# Side-chain changes in a nanobody against a bacterial nucleotidyl transferase domain

The surface covered by this nanobody spans helices, strands and loops of a bacterial polymerase nucleotidyl transferase domain-containing protein. It mixes hydrophobic side chains with charged ones, most of them acidic.

Target sequence: MSELRDHHCIDAATREAVQRFMARAKASPALPGVVVGAVLFGSRARGEQRPDSDADVAVLLAGDHACRVDVGLHLADIAFDLMLETDILIEAIPLWQDEWSHPERFSNPALIERIRHEGVFL

Starting nanobody (VHH) sequence: QVQLQESGGGLVQPGGSLRLSCAASGFTSSIKGLSWVRQAPGEGREWVSSIDLDDGPKYYADSVKGRFTIARDNVKNTLYLLMDSLKSDDTAVYYCARLGQYGGFFSWGQGTQVTVSS

Computed backbone of the complex, before any changes:
């Protein structure tokens, strides 16, 4: 069957930070029922991170688009609070499921293709 | 720890000008740009302007185009927002925020109050 594309490439600290971030994002009153998943990408997904590397996370959202900037800033607020606890800063990118399915609907389709190529669902 | 400190806010009459500053310290290596964001009382946050680092482009919200100018002093590691022709609708707390490599936001400071009132 397929090889494990799992947590052997993702260190425990990164995995914990993203899991805690996603738990808070899913519980946020500003985003109720909208957050459906996370994809870790970038150096921490490739196992190439330094201790001070950011964790790059695409936050998958369901439903109608909200204001991208406002959602992004709300996610950043959550990420900042968790950085104080985890020492890992998450760069969270909101992506709606239709953009994930149809990258041409996003302002930078190449980014979505990159995330699809190297990303790890958490 | 990453710190952003905004300053330069104040009370100004309509048509007046202000220059906001954002001093940045404690950066990690992944910063690709800086932004100004504002929040009026009782409202959501509104993006105002961004500048990509390394001589990158500048971006403005339609509500401020032609009136606001974003600039960066690489030597002082300071971001500026020059605000001209201020209107009552510009009254808000202004925050600077870090943009990551992929356009996400990292954090912002405690903000500086701008009040446009006669």
């Amino acid at each position: 069957m397929s090889e494990l594309r799992d947590h052997h490439c993702i260190d425990a600290a990164t995995r914990e930070a993203v899991q805690r971030f996603m738990a808070r994002a899913k519980a946020s009153p500003a985003l109720p029922g909208v957050v459906v998943g996370a994809v870790l990408f970038g150096s921490r997904a490739r196992g190439e991170q330094r201790p001070d590397s950011d964790a790059d996370v695409a936050v998958l959202l369901a439903g109608d688009h909200a204001c991208r900037v406002d959602v992004g800033l709300h996610l950043a607020d959550i990420a900042f609070d968790l950085m104080l606890e985890t020492d890992i800063l998450i760069e969270a990118i909101p992506l709606w499921q239709d953009e994930w399915s149809h990258p041409e609907r996003f302002s930078n389709p190449a980014l979505i293709e990159r995330i699809r190529h190297e990303g790890v669902f958490l | 720890q990453v710190q952003l400190q905004e300053s330069g806010g104040g009370l100004v009459q309509p048509g007046g000008s202000l220059r906001l500053s954002c001093a940045a310290s404690g950066f990690t290596s992944s910063i690709k740009g800086l932004s100004w964001v504002r929040q009026a009382p009782g409202e959501g946050r509104e993006w105002v302007s961004s500048i990509d680092l390394d001589d990158g482009p500048k971006y403005y919200a339609d509500s401020v185009k032609g009136r606001f100018t974003i600039a960066r002093d690489n030597v002082k590691n300071t971001l500026y927002l020059l605000m001209d022709s201020l209107k009552s609708d510009d009254t808000a707390v202004y925050y600077c925020a870090r943009l990551g490599q992929y356009g996400g936001f990292f954090s912002w400071g405690q903000g500086t109050q701008v009040t446009v009132s006669s």

Numbering runs sequentially along each chain and follows no antibody scheme. The target's helices contribute Val69, Gly72, Leu73, Ala76, Asp77, Phe80, Leu111 and Arg114 to the site. Its strands supply Asp56, Leu89, Ile90, Glu91 and Ile93, and its loops add Phe41, Gly42, Asp52 and Asp54.

All structures and binding outcomes here are computed rather than measured. Each step makes one change to the parent, the best design up to that point.

## Step 1: Lys58Thr

The predicted binding outlook for Lys58Thr, in the binder's CDR2, is positive. The starting design cannot be placed reliably on the target, whereas the variant can. Threonine replaces a long, positively charged side chain with a short, neutral one, but it makes no lasting contact with the target, so the contacts do not explain the gain. The variant becomes the parent.

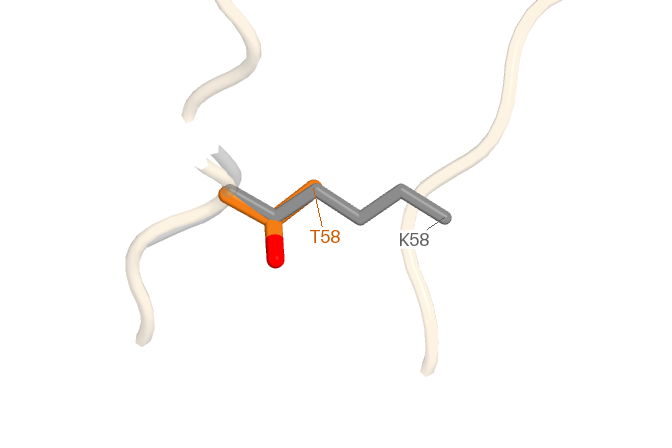
Lys58Thr, with the old binder laid onto the new pose, the old side chain gray and the new one orange; target residues, blue in close-ups, are too distant to be drawn here. Each close-up shows one of several predicted models, with close polar atoms joined by dashes; the text counts only contacts that most of the models share.

## Step 2: Phe105Arg

In the Phe105Arg variant, the modelled interaction with the target is greatly weakened. In the parent, this CDR3 phenylalanine lies against target Val69, Gly72 and Leu73, a nonpolar patch on a helix. With arginine, the binder has no dependable pose. A charged group is probably a poor substitute for a ring that shields this patch from water.

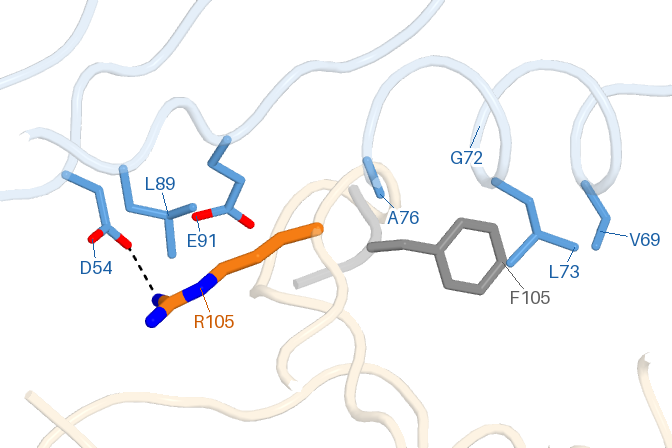
Phe105Arg, with target residues including Val69, Gly72, Leu73 and Ala76.

## Step 3: Gly100Tyr

Given Gly100Tyr, binding is expected to be sharply diminished. Gly100 in CDR3 only grazes target Glu91, yet the tyrosine variant cannot be positioned with confidence. So slight a contact hardly accounts for the loss. Glycine can adopt backbone angles that are unfavorable for other residues, and the loop may need that freedom here.

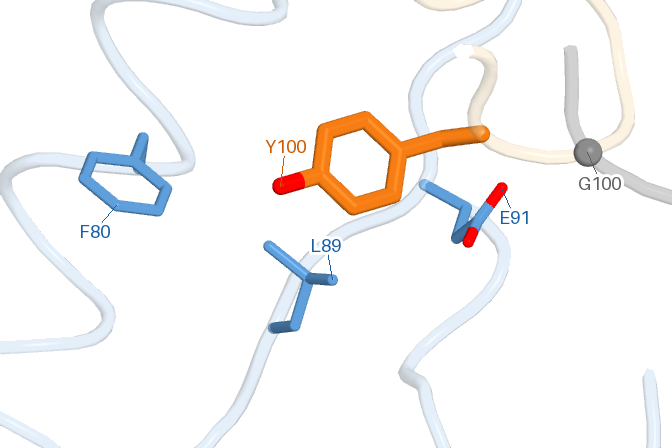
Gly100Tyr, with target Phe80, Leu89 and Glu91.

## Step 4: Tyr102Glu

Predicted binding strength for the Tyr102Glu variant is far lower than for the parent. Tyr102 in CDR3 nestles among target Phe41, Asp56, Glu91, Ile93, Leu111 and Arg114. It also forms a hydrogen bond to Arg114 and a backbone hydrogen bond to Glu91. The variant has no well-defined pose, plausibly because glutamate cannot reproduce tyrosine's fit and would bring negative charge close to the target's carboxylates.

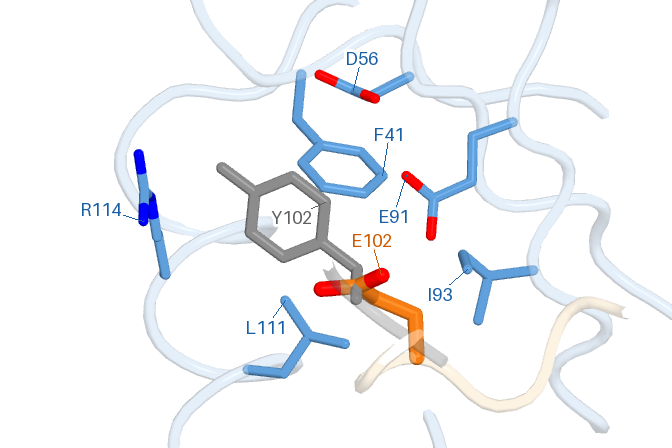
Tyr102Glu laid onto the parent's pose, with target Phe41, Asp56, Glu91, Ile93, Leu111 and Arg114.

## Step 5: Phe105His

For Phe105His, the computed binding outlook is strongly negative. Histidine keeps a flat ring at the position that covers target Val69, Gly72 and Leu73, but no reliable complex emerges. Its ring is smaller and more polar than that of phenylalanine. Together with the arginine result, this suggests that the patch needs a hydrophobic partner and that a ring alone is insufficient.

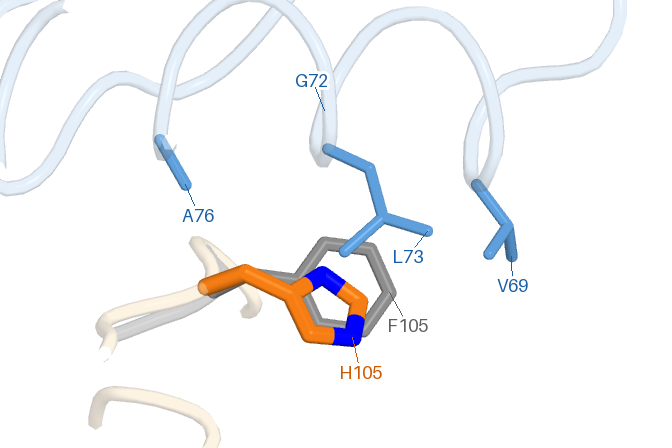
Phe105His, with target Val69, Gly72, Leu73 and Ala76.

## Step 6: Gly104Ala

In the Gly104Ala variant, the predicted interaction is much weaker. The parent's Gly104, in CDR3, makes a backbone hydrogen bond to target Glu91, and adding just a methyl group leaves the binder's placement uncertain. Alanine has the same backbone groups available for bonding, so the likely difficulty is a lack of room or a loop conformation that favors glycine.

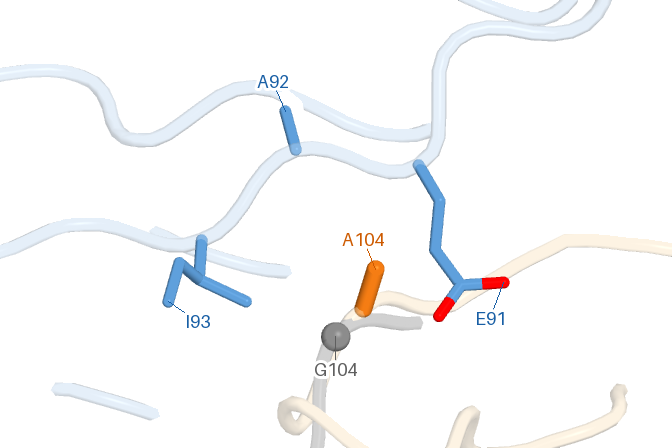
Gly104Ala, with target Glu91, Ala92 and Ile93.

## Step 7: Gly104His

Given Gly104His, expected binding falls steeply. The parent's pose, with its backbone bond from Gly104 to target Glu91, gives way to no dependable alternative. Histidine can form hydrogen bonds of its own, but these apparently offer no compensation where the main chain needs to approach the target closely.

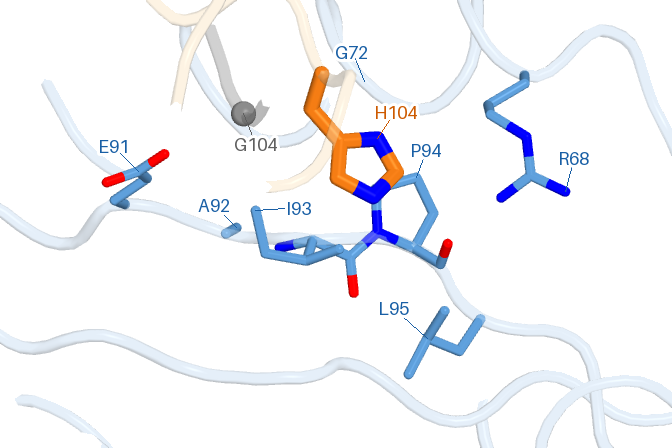
Gly104His laid onto the parent's pose, with target residues including Arg68, Gly72, Glu91 and Ile93.

## Step 8: Gly100Arg

Modelled binding strength for the Gly100Arg variant is far below that of the parent. Glycine's light contact is with target Glu91, whose charge arginine could in principle complement, yet the variant finds no convincing pose. Since tyrosine and arginine fare alike despite their different chemistry, added bulk or lost backbone freedom is the more plausible cause.

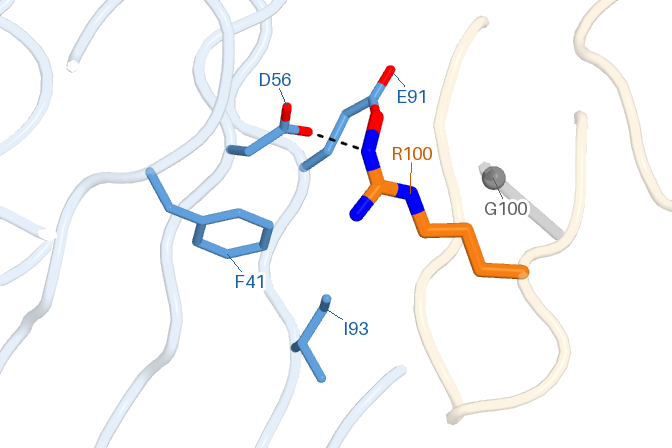
Gly100Arg, with target Phe41, Asp56, Glu91 and Ile93.

## Step 9: Gly104Pro

The predicted binding outlook for Gly104Pro is very poor. Glycine bonds to target Glu91 through the backbone, while the proline variant cannot be placed reliably. Proline's ring takes up space, restricts backbone rotation and removes the amide hydrogen. It probably compounds the geometric problem already suggested by alanine.

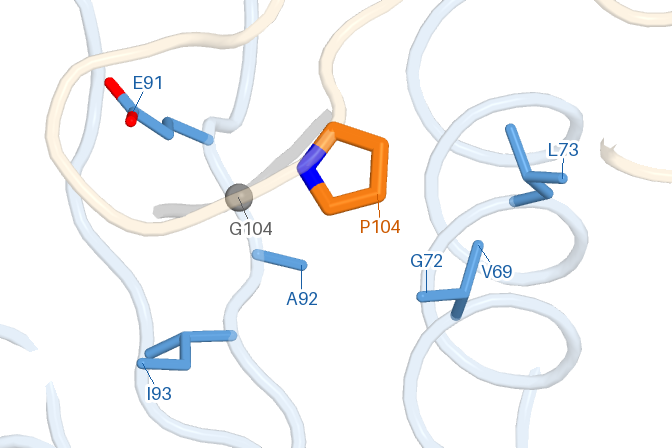
Gly104Pro, with target Val69, Gly72, Leu73, Glu91, Ala92 and Ile93.

## Step 10: Ser30Asp

In the Ser30Asp variant, the computed interaction with the target is weakened. Ser30 in CDR1 brushes target Asp54, whereas aspartate keeps no persistent contact. Repulsion between the carboxylates is a reasonable inference. The penalty is smaller than for the preceding CDR3 changes, consistent with a position at the rim of the interface.

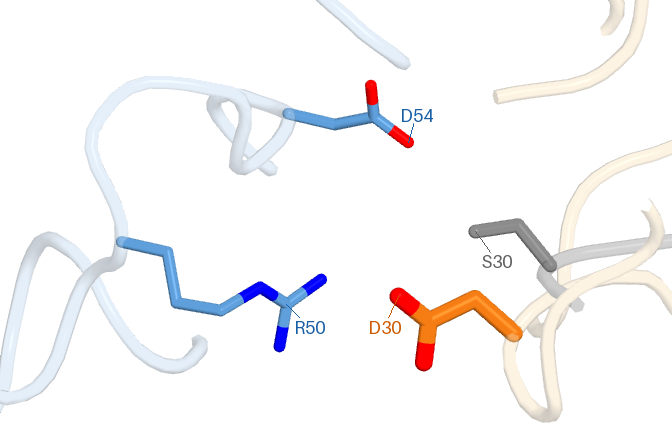
Ser30Asp, with target Arg50 and Asp54.

## Step 11: Gly104Ile

Given Gly104Ile, binding is expected to be greatly diminished. The arrangement that joins the binder's backbone to target Glu91 is no longer predicted with confidence. Isoleucine branches next to the main chain, making it both bulky and restrictive. Small, polar, cyclic and hydrophobic replacements all carry a heavy cost, which suggests that the absence of a side chain is what matters.

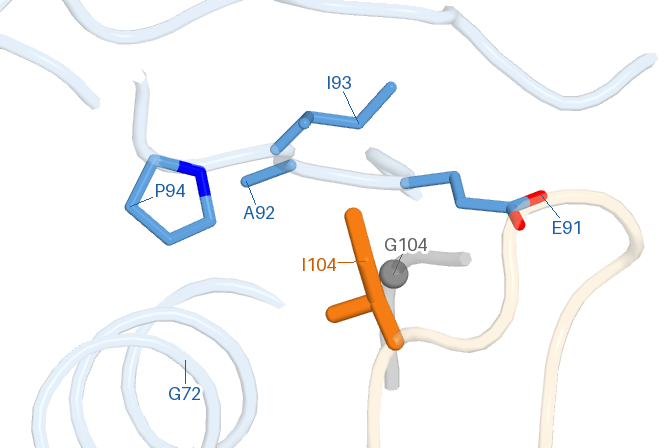
Gly104Ile, with target Gly72, Glu91, Ala92, Ile93 and Pro94.

## Step 12: Tyr102Phe

Binding strength for the Tyr102Phe variant is predicted to be much lower than for the parent. Phenylalanine retains the ring that meets target Phe41, Ile93 and Leu111 and lacks only the hydroxyl, yet the pose becomes uncertain. The hydroxyl may supply the parent's hydrogen bond to target Arg114, or it may more generally suit a site bordered by Asp56 and Glu91. The contacts do not settle which effect matters.

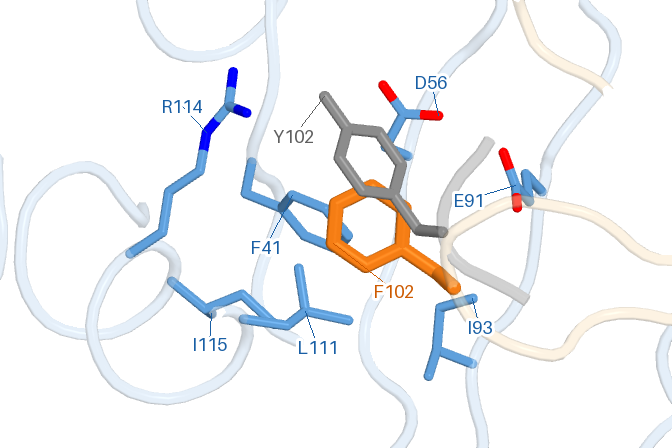
Tyr102Phe laid onto the parent's pose, with target residues including Phe41, Asp56, Glu91 and Arg114.

## Step 13: Tyr102Pro

For Tyr102Pro, the modelled binding outlook is strongly negative. No trustworthy pose replaces the one in which tyrosine reaches target Phe41, Ile93 and Leu111. Proline has neither the aromatic ring nor the hydroxyl, and it may also disturb the backbone bond to target Glu91. Along with glutamate and phenylalanine, it points to a need for the whole tyrosine side chain.

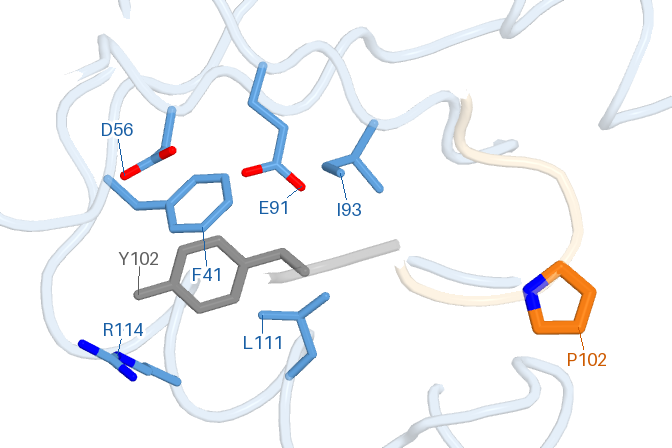
Tyr102Pro laid onto the parent's pose, with target Phe41, Asp56, Glu91, Ile93, Leu111 and Arg114.

## Step 14: Phe106Val

In the Phe106Val variant, the predicted interaction with the target is strengthened. Phe106 in CDR3 rests against target Asp54, Leu89 and Glu91. Valine keeps the contacts with Leu89 and Glu91 but releases Asp54, and the pose shifts. Binder Arg98 now forms a salt bridge with Asp54, while binder Ser107 and Trp108 gain contacts with target Phe80 and Ala76, respectively.

In exchange, binder Gln1 leaves target Phe80, and binder Tyr102 loses both its packing and its hydrogen bond with target Arg114. That bond is evidently dispensable in this pose, which cautions against making it the whole explanation for Tyr102Phe. The smaller valine may help by giving its neighbors room to settle against the target. This variant, which retains Lys58Thr, becomes the parent.

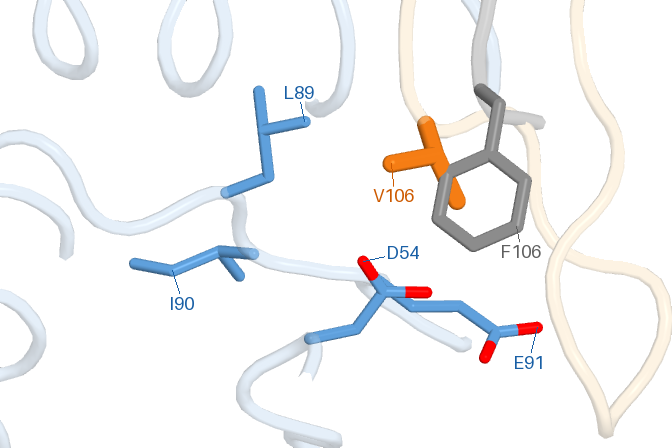
Phe106Val, with target Asp54, Leu89, Ile90 and Glu91.

## Step 15: Ile31Thr

Given Ile31Thr, binding is expected to improve. Neither isoleucine nor threonine at this CDR1 position stays in contact with the target, so the interface offers no direct explanation. A smaller, more polar residue might better suit the loop's shape or its exposure to water. The change is carried forward into the new parent.

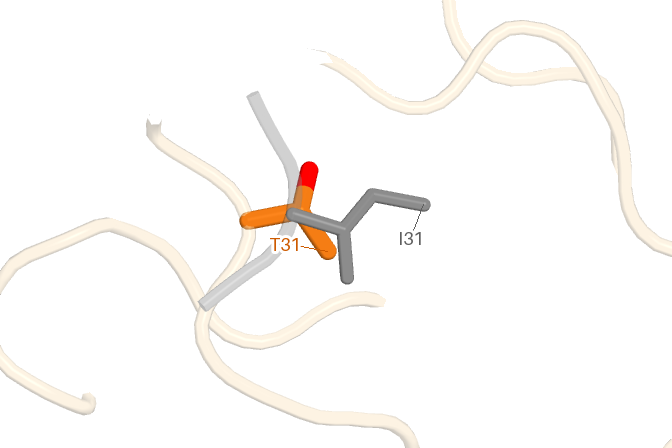
Ile31Thr, with no target residue near enough to be drawn.

## Step 16: Arg98Leu

Computed binding strength for the Arg98Leu variant is far lower than for the parent. Arg98 in CDR3 forms the salt bridge to target Asp54, whereas the shorter, uncharged leucine makes no stable target contact. Binder Ser107 also loses touch with target Phe80. The charge pair therefore seems both to attract the target and to help hold the loop in place. The parent keeps its arginine.

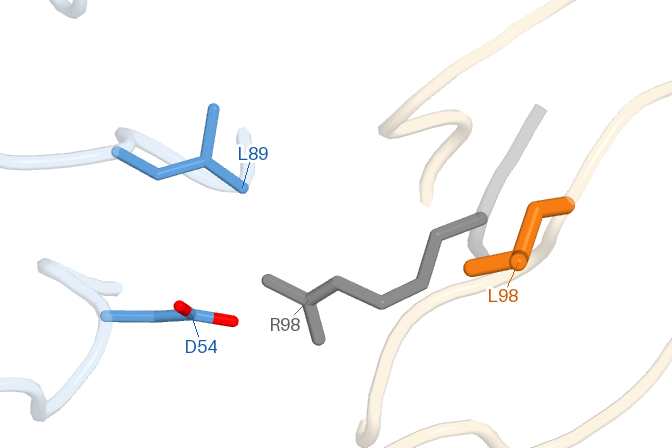
Arg98Leu, with target Asp54 and Leu89.

## The resulting design

The best design in the series combines Ile31Thr, Lys58Thr and Phe106Val. It is predicted to bind far better than the starting nanobody, and its interface is modelled with confidence.

Final sequence: QVQLQESGGGLVQPGGSLRLSCAASGFTSSTKGLSWVRQAPGEGREWVSSIDLDDGPTYYADSVKGRFTIARDNVKNTLYLLMDSLKSDDTAVYYCARLGQYGGFVSWGQGTQVTVSS

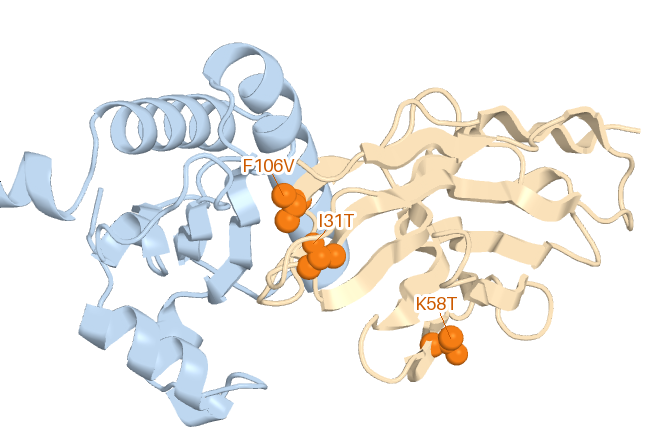
The whole final complex, with the target pale blue, the binder pale orange and the side chains changed by Ile31Thr, Lys58Thr and Phe106Val as orange spheres.

## What this target wants from a binder

The predictions favor an interface carried mainly by CDR3. Binder residues Gln101 through Gly104 form backbone hydrogen bonds with target Glu91, and glycine is preferred at binder positions 100 and 104. Position 102 calls for tyrosine against the mixed surface of target Phe41, Asp56, Glu91, Ile93 and Leu111. Position 105 favors phenylalanine over target Val69 and Leu73, position 106 a compact valine beside target Leu89, and position 98 an arginine paired with target Asp54.

The framework extends this interface, although no step tests its contribution. Binder Gln1, Val37 and Trp47 meet target Asp52, Leu73 and Val69, respectively. Binder Arg45 forms a salt bridge with target Asp77, and binder Trp108 covers target Ala76, Asp77 and Phe80. Away from direct contact, threonine is favored at binder positions 31 and 58.

In the binder, the predictions argue against adding side chains at Gly100 or Gly104, trimming Tyr102 even by its hydroxyl, making position 105 polar, returning a bulky ring to position 106, placing an acid at position 30 or removing the charge of Arg98.